Design review: an antibody Fv against holo-[acyl-carrier-protein] synthase

The target is holo-[acyl-carrier-protein] synthase from Alphaproteobacteria, an enzyme that attaches the phosphopantetheine arm to acyl carrier protein. The sequence used may be one domain of it. The binder is an antibody Fv, a VH paired with a VL, and each chain is numbered sequentially from its first residue. No laboratory measurements were used: every structure and every binding outcome here is a computational prediction.

Target sequence: MIIGIGSDLIDIRRVEKTLDRFGERFTNRVFTEIERAKSDRRKMRAASYAKRFAAKEACSKALGSGISMGVAWKELGVVNLPSGKPTIELTGSARERLDSLTPQGLVARIDVTITDDYPLAQAFVVISAWPSDWPVNV

Starting design: VH: QVQLLESGAELARPGASVKLSCKASGYTSTPSSFQWVRQRPGQGLEWIGAILAGGGYTRYSQKFKGKATLTADTSSSTASMQLSSLASEDSAVYYCARQQGTDNYWGQGTSVTVSS VL: DIQMTQSPSSLSASLGGKVTITCKANQDVGFDVAWYQHKPGKGPRLLIYYLEFLLSGISSRFSGSGSGRDYSFSISNLEPEDAATYYCLQSDGSSLTFGGGTKLEIK

In silico complex, binder last:
């Protein structure tokens, strides 16, 4: 069953301008260490940050919280599965929110797709609840 | 259709407390994040604070620490704000707000009047 | 002790035009700037956060920018529904301050 859906579309140029002006003041505030390490290695650094920003926003919408004072940006961490497929790891209040939305006896799954076509970056997130013995997303 | 239904107008004496509520309906996901803002007569907007229900995470404007207490109940989709030690400067319209997906919803406001 | 000084206090503009509203902070608040719209008979509405980032579902006719302690907000291709009072907001994650507001009228 679907718990929530979220999407976001962002202008990479806005993220690039913010990166140029504020540097680590911005990246340390918004992105996890894993996300920064991944994005700082990319040739298209601003696009990598913008895609992750959009994914965090999309996930926050799927949770029904949005990005607000109660749900910090770093609690919505984009990571990669061993296959290279992206997913979102929830911590802190974001994780507690997901647990409260997940029906008892079910497990939540977060599916995300992320793309960019300059100057736009896009993410789409589906959060769903499954019986614990169903195949997981790999 | 998404709605935020705020509690009715309040009339209070100085030093009293009031509790305002905000009930969300029409969402496909249980709402958990609520913001509160006030507007005093002839003044601009003042942000009071925000709460994420379920985890008890709150943030307050420095001005409203000790004045406002935010709570939320995810089972009823209701956010509440208690205002304590009311004074004349607390007479205002109080708004609750909810950010959800591509939409940003605000209640119509609750009037609080503090009079001696 | 952040203070946001917003100007002008009121503004009148024509349909299809462009307006710019400014806020000046008493210290550098970096990217911790947001912009709200408040229409008569409705609750306030967040448009822009983190200086330049549009909230999802908000028209790209709205934009934000800043340099030093000076922050600006612009509306292009003005529509009748843009008539409202607009507020800047400083947000550092633990304290917030609204500017005094700018009432925009559309001729």
């Amino acid at each position: 069953m679907i718990i929530g859906i979220g999407s976001d579309l962002i202008d990479i140029r806005r993220v690039e301008k913010t990166l140029d002006r504020f540097g680590e003041r911005f990246t340390n505030r918004v992105f996890t260490e894993i996300e920064r390490a991944k994005s700082d290695r990319r040739k298209m650094r601003a696009a990598s940050y913008a895609k992750r920003f959009a994914a965090k926003e999309a996930c926050s919408k799927a949770l029904g919280s949005g990005i607000s004072m109660g749900v910090a940006w770093k609690e919505l961490g984009v990571v990669n599965l061993p296959s290279g497929k992206p997913t979102i790891e929830l911590t802190g209040s974001a994780r507690e929110r997901l647990d409260s939305l997940t029906p008892q006896g079910l497990v939540a799954r977060i599916d995300v797709t992320i793309t960019d076509d300059y100057p736009l970056a896009q993410a789409f997130v589906v959060i769903s609840a499954w019986p614990s013995d169903w195949p997981v997303n790999v | 259709q998404v709605q935020l239904l705020e509690s009715g107008a309040e009339l209070a004496r100085p030093g009293a407390s009031v509790k305002l509520s905000c009930k969300a309906s029409g969402y496909t996901s249980t709402p958990s994040s609520f913001q509160w803002v006030r507007q005093r007569p002839g003044q601009g907007l003042e942000w009071i604070g925000a709460i994420l229900a379920g985890g008890g995470y709150t943030r307050y404007s420095q001005k409203f620490k000790g004045k406002a207490t935010l709570t939320a109940d995810t089972s009823s989709s209701t956010a509440s704000m208690q205002l304590s030690s009311l004074a004349s400067e607390d007479s205002a319209v109080y708004y609750c707000a909810r950010q959800q997906g591509t939409d940003n919803y605000w209640g119509q406001g609750t009037s609080v009047t503090v009079s001696s | 002790d952040i203070q946001m000084t917003q100007s002008p206090s009121s503004l009148s503009a024509s349909l299809g035009g462009k307006v710019t509203i400014t806020c000046k902070a008493n210290q550098d608040v970096g990217f911790d700037v947001a912009w709200y719209q408040h229409k008569p008979g409705k609750g306030p509405r967040l448009l822009i956060y983190y200086l330049e980032f549009l909230l999802s579902g908000i028209s790209s006719r709205f934009s934000g920018s800043g340099s030093g302690r000076d922050y600006s907000f612009s509306i292009s291709n003005l529509e009748p529904e843009d008539a409202a009072t607009y507020y800047c907001l400083q947000s550092d994650g633990s304290s917030l301050t609204f500017g005094g507001g700018t009432k925009l009228e559309i001729k």

The site on the target has two characters. One part is helical, with nonpolar residues (V15, F22, F26, F53, W73) set among arginines (R14, R25, R29). The other is a loop from G64 to G70, where much of what a binder can reach is backbone, along with the side chains of I67, S68 and M69. In the starting design VL covered mostly the helices, while VH faced the loop. Each mutant below was built on the working design, meaning the best one so far.

The first mutant carried a single VL mutation, F to M at position 53. With it swapped in, the binder was predicted to end up weaker, so the working design stayed as it was. F53 had packed against the target's I10, R14, V15 and F53, and the model could not place M53 with confidence. Methionine is nonpolar too, but more flexible, and may have settled less well there.

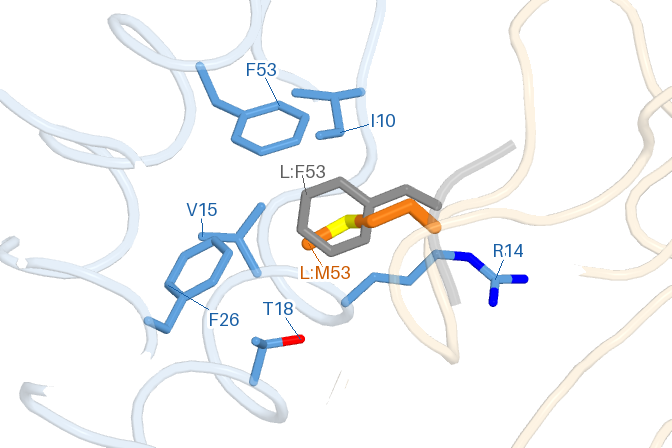
Close-up of VL F53M, with the old side chain gray, the new one orange and the target's residues blue, including R14, V15 and F53. In every panel, a dashed line is a polar contact in that particular model; the description keeps to bonds found in a majority of the models.

Next came D to I at position 28 of VL. As a result, predicted affinity toward the target was lost by a wide margin, and the mutation was dropped. D28 had made only slight contact with the target's R25, and the mutant's binding pose was unreliable. Losing a negative charge near an arginine may have hurt, though so thin a contact hardly explains so large a drop.

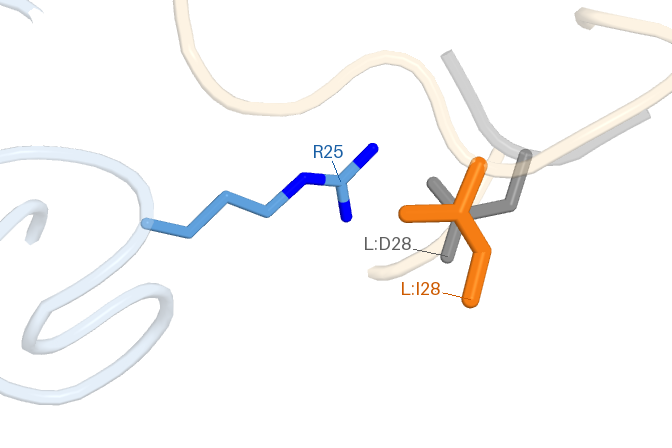
Close-up of VL D28I, the mutant laid onto the earlier design's pose, with the target's R25.

The following mutant combined S to W at position 33 of VH with three VL mutations: F to Y at 31, Y to L at 50 and S to V at 91. The affinity predicted for this set trailed far behind that of the working design, which was kept. F31 had packed on the target's F22, R25, F26 and R29, and Y50 had packed on F53 and W73 while hydrogen-bonding to W73. The two serines had only grazed the target, at S65 and R29. No new contact could be trusted, and the four effects cannot be separated.

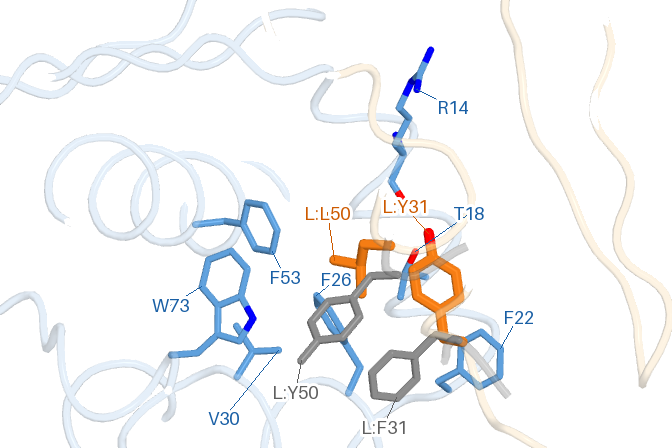
Close-up of VL F31Y and Y50L, the mutant laid onto the earlier design's pose, with target residues including F22, F26, F53 and W73.

VL position 31 was then changed alone, F to W. Here is what that did to the binder: it lowered predicted affinity sharply, and F31 was retained. The phenylalanine had sat among the target's F22, R25, F26 and R29, and the tryptophan found no dependable placement. Its extra bulk may simply not have fitted.

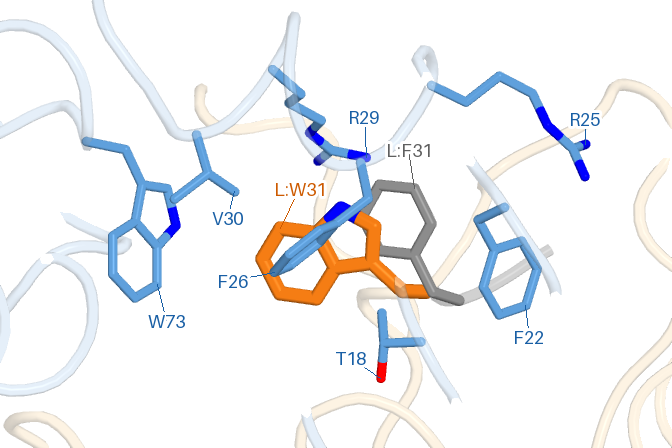
Close-up of VL F31W, with target residues including F22, R25, F26 and R29.

Another mutant joined S to R at 32 and Q to I at 99 in VH with F to R at 53 and L to H at 54 in VL. With all four swapped in, the binder was predicted to be far weaker, and none was carried forward. VH S32 and Q99 had touched the target's loop only lightly, around G64 and S65, and VL L54 had brushed R14. VL F53 had the real packing, and an arginine there would put positive charge near the target's R14, a plausible but unisolated cause. The predicted pose was again too uncertain to read.

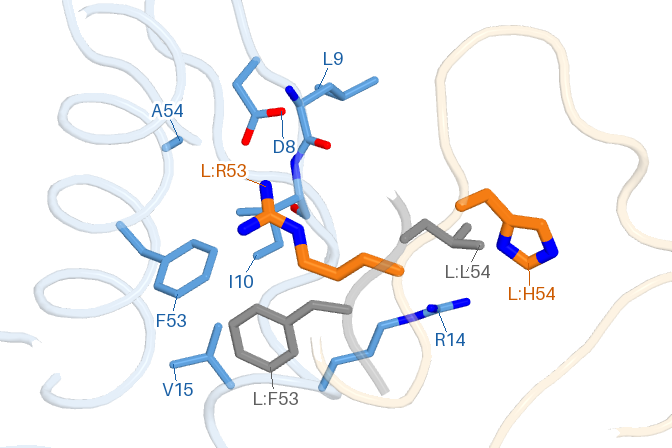
Close-up of VL F53R and L54H, the mutant laid onto the earlier design's pose, with target residues including I10, R14, V15 and F53.

Two VH mutations followed together, A to V at 50 and G to K at 55. As a result, predicted affinity was neither gained nor lost, and the working design was left alone. V50 still packed on the target's M69, as A50 had, and position 55 had no steady contact before or after. The pose shifted, but the main contact at these positions survived, which fits an even result.

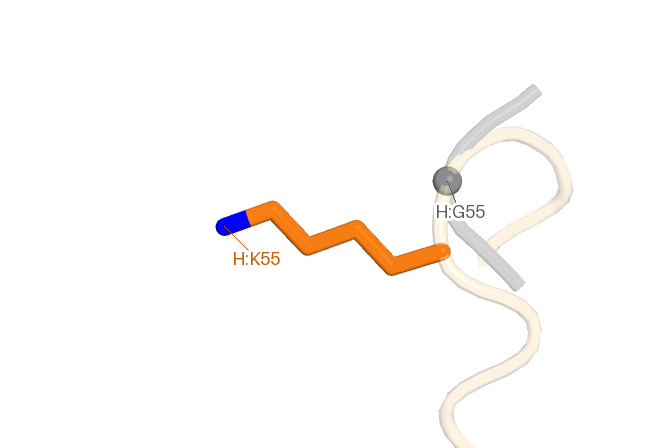
Close-up of VH G55K, the old binder laid onto the new pose, with no target residue close enough to be drawn.

VL position 31 was altered again, this time F to V. The affinity predicted for this mutant trailed that of the working design by a large margin, so F31 stayed. Valine is smaller and has no ring, and it could not be placed reliably where phenylalanine had packed on the target's F22, R25, F26 and R29. It probably filled that space too poorly.

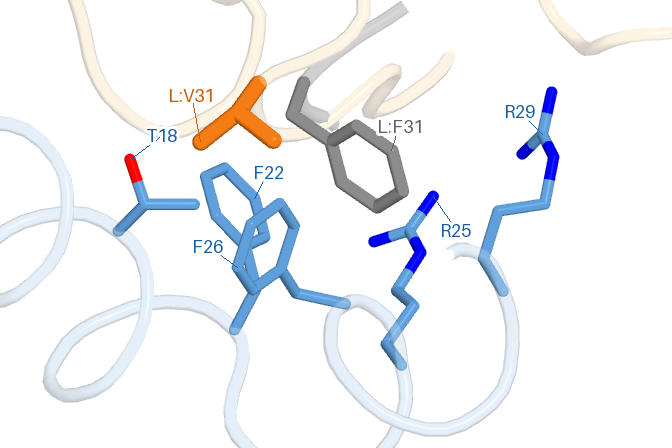
Close-up of VL F31V, the mutant laid onto the earlier design's pose, with target residues including F22, R25, F26 and R29.

In the next mutant, VH position 52 went from L to Q. Here is what it did to the binder: it left predicted affinity about unchanged, and L52 was kept. The leucine had only skimmed the target's S65 and V71, while Q52 held no steady contact. The pose moved and VH A50 lost its packing on M69, yet the prediction did not register a cost. Little had been at stake at position 52 itself.

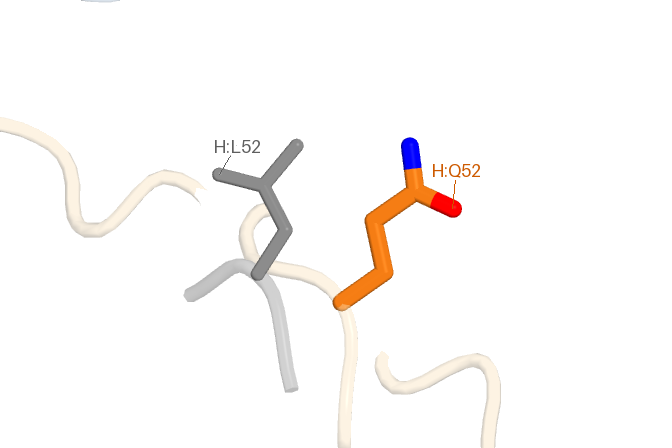
Close-up of VH L52Q, the old binder laid onto the new pose, with no target residue close enough to be drawn.

A set of four came next: L to Y at 52, G to V at 54 and Q to E at 99 in VH, with D to E at 32 in VL. With these swapped in, the binder was predicted to be stronger, and all four were carried into the working design. Y52 packed on the target's G70 and V71, V54 on E96 and R97, and E99 hydrogen-bonded to S68, where the old residues had offered little. VL E32 kept the salt bridge to R29 that D32 had made. VH G101 and T102 also gained contacts with S60, S65 and E57. The wider contact probably helped, but no single mutation can claim the gain.

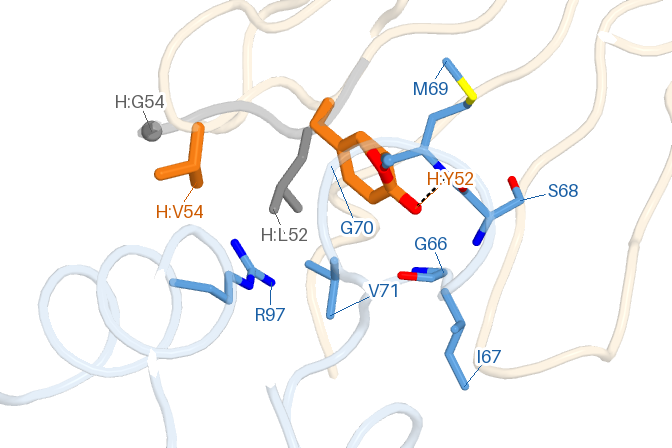
Close-up of VH L52Y and G54V, with target residues including S68, G70, V71 and R97.

Two VL mutations were then added, E to V at 52 and S to Y at 91. As a result, predicted affinity was gained by a wide margin, and both joined the working design. E52 had formed a salt bridge with the target's K17; V52 gave that up, packing on F22 instead, with a backbone hydrogen bond to R14. Y91 packed on I67, where S91 had held nothing steady. The pose shifted too: VH P31 now packed on L63 and L101, and S33 bonded to G64 backbone to backbone, while Y52 and V54 lost some earlier contacts. Nonpolar and aromatic surface facing F22 and I67 is a likely contributor, with the credit shared.

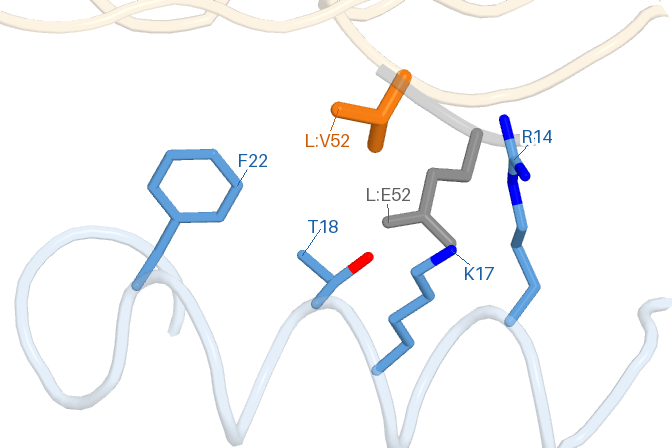
Close-up of VL E52V, with the target's R14, K17, T18 and F22.

Q to W at position 35 of VH was tested alone. The affinity predicted for it trailed that of the working design, and Q35 was kept. On contacts this is puzzling: Q35 had packed on the target's S68, while W35 packed on both I67 and S68 and hydrogen-bonded to S68. The contacts do not explain the loss.

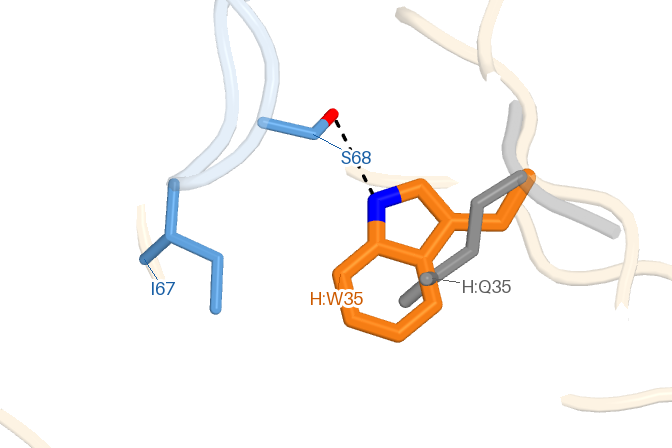
Close-up of VH Q35W, with the target's I67 and S68.

At VL position 92, D was changed to Y. Here is what it did to the binder: it raised predicted affinity, and Y92 entered the working design. D92 had formed a salt bridge with the target's R29, and Y92 packed on that same arginine. Aromatic rings often pair well with arginine, which may have outweighed the lost charge pair.

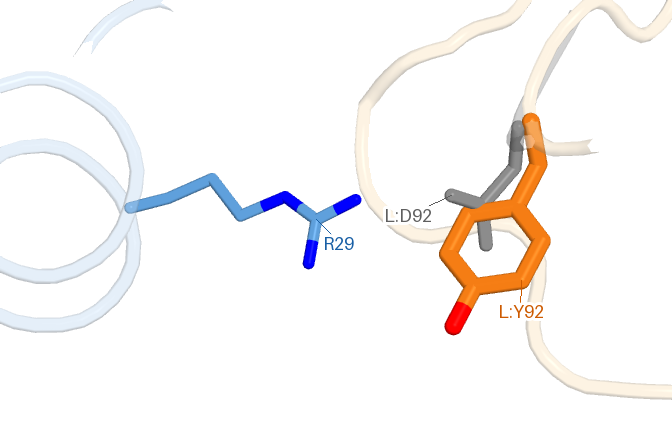
Close-up of VL D92Y, with the target's R29.

VH position 32 went from S to G. With that swapped in, the binder was predicted to bind much like the working design, which did not change. Both residues touched the target's G64 only lightly. Elsewhere, Y52 gained packing on S65 and M69, while P31 lost L63 and S33 lost its side-chain bond to the G64 backbone. These gains and losses may have roughly cancelled.

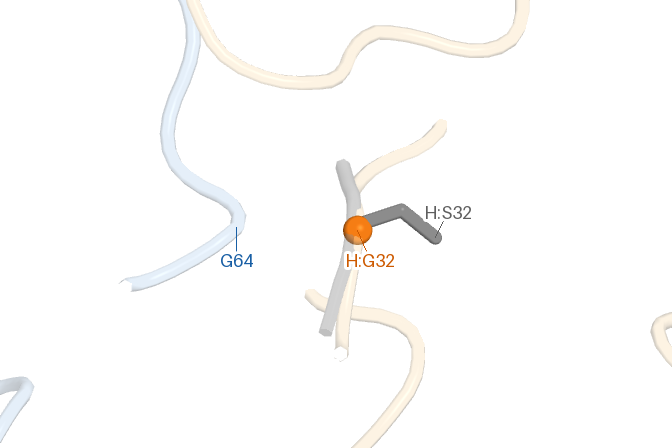
Close-up of VH S32G, with the target's G64.

The next pair was R to A at VH 59 and Y to R at VL 92. As a result, predicted affinity was neither gained nor lost, and neither mutation was kept. R59 had hydrogen-bonded through its side chain to the backbone of the target's S68 and packed on M69, but it also lay near the like-charged R97. A59 barely reached M69, and R92 sat close to R29, another like charge. Relief at R97 may have offset some of the losses, though the pair hides each separate effect.

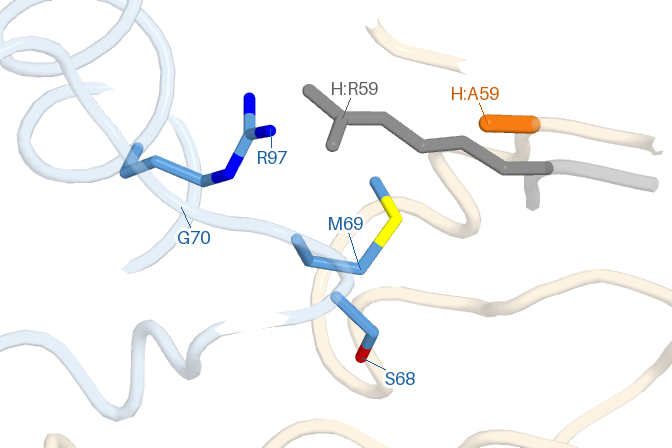
Close-up of VH R59A, with the target's S68, M69, G70 and R97.

Four more mutations were made together: S to T at 33, Y to N at 52 and A to T at 53 in VH, and Y to T at 91 in VL. The affinity predicted for this mutant trailed that of the working design, so all were discarded. T33 kept the contacts of S33, and position 53 had none to lose. Y52 had bonded to the backbone of the target's L63 and packed on L63, G64 and R97; N52 kept only a bond to the G64 backbone. T91 barely met I67. Losing two aromatic side chains is a reasonable explanation, but not an isolated one.

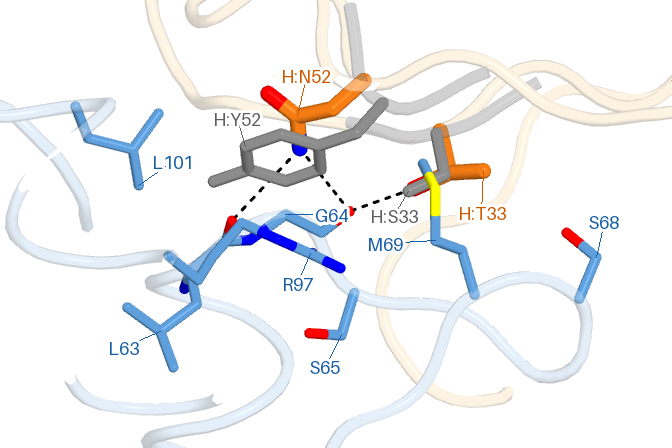
Close-up of VH Y52N and S33T, with target residues including L63, G64, M69 and R97.

A further set held A to T at 50, R to W at 59 and T to R at 102 in VH, plus L to K at 51 in VL. Here is what it did to the binder: it lowered predicted affinity severely, and nothing was carried forward. A50 had packed on the target's S68 and M69, R59 had held S68 and M69, and VL L51 had packed on F22. The model offered no trustworthy pose for the replacements. A lysine facing F22 may have been costly, but the set leaves that open.

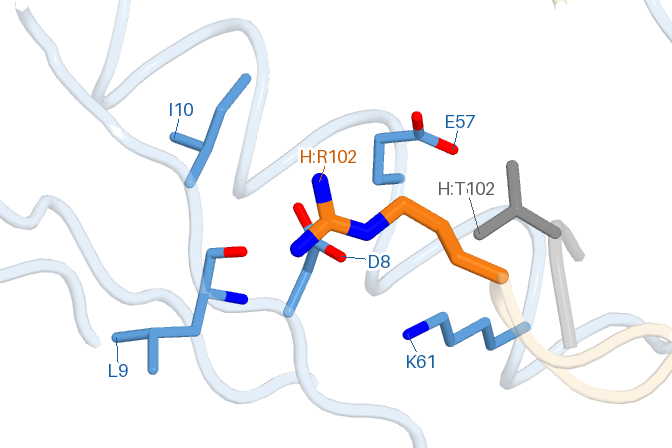
Close-up of VH T102R, the mutant laid onto the earlier design's pose, with target residues including E57 and K61.

Another mutant paired Y to F at VH 57 with three VL mutations: Y to I at 49, Y to L at 50 and F to L at 53. With these swapped in, the binder was predicted to match the working design, which was retained. F57 gained packing on the target's E96, R97 and S100, but I49 lost the hydrogen bond to E57 that Y49 had made. L50 still packed on V30 and W73, and L53 still packed on F53. New contacts in VH may have balanced the thinner ones in VL.

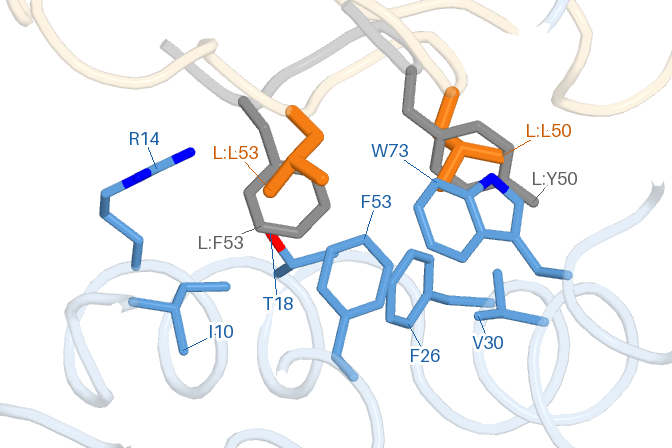
Close-up of VL Y50L and F53L, with target residues including F26, V30, F53 and W73.

The best design overall was therefore the one carrying L52Y, G54V and Q99E in VH, and D32E, E52V, S91Y and D92Y in VL. It was predicted to bind far more strongly than the starting design.

Final design: VH: QVQLLESGAELARPGASVKLSCKASGYTSTPSSFQWVRQRPGQGLEWIGAIYAVGGYTRYSQKFKGKATLTADTSSSTASMQLSSLASEDSAVYYCAREQGTDNYWGQGTSVTVSS VL: DIQMTQSPSSLSASLGGKVTITCKANQDVGFEVAWYQHKPGKGPRLLIYYLVFLLSGISSRFSGSGSGRDYSFSISNLEPEDAATYYCLQYYGSSLTFGGGTKLEIK

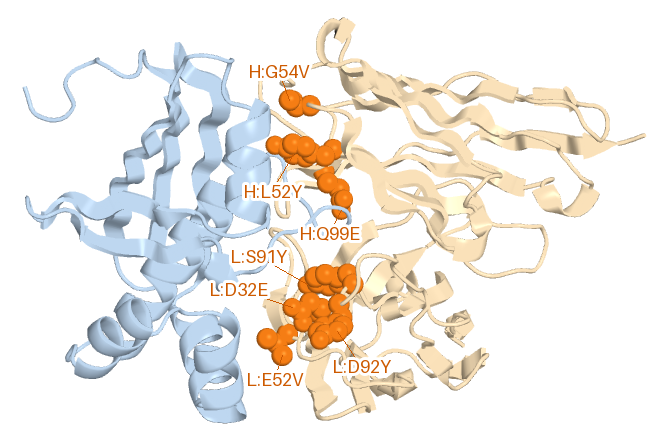
The whole final complex, with the target pale blue, the binder pale orange and the side chains that differ from the start shown as orange spheres.

For the helical part of this target, the predictions favor a nonpolar VL surface with charge placed selectively. Position 31 is the clearest case: it wants phenylalanine, since tryptophan and valine each failed badly alone. Position 53 suits phenylalanine; methionine was worse alone, while leucine was tolerated within a group. Valine at 52 and leucine at 51 both meet F22, though neither was tested by itself. R29 is served by an acid at 32 and an aromatic at 92, and only the change at 92 was isolated. D28 is best left in place, even though its contact is slight.

For the loop, the predictions favor VH side chains that reach backbone as well as side chains. Tyrosine at 52 and glutamate at 99 do this in the final design, and VL Y91 adds packing on I67, but all three arrived in groups. S33 contributes backbone bonding at G64, and a small residue at 50 fits beside S68 and M69. Q35 should not become tryptophan. What to avoid, with less certainty because the evidence comes from groups, is new positive charge at VL 51 or 53, and the loss of the aromatics at VH 52 and VL 91.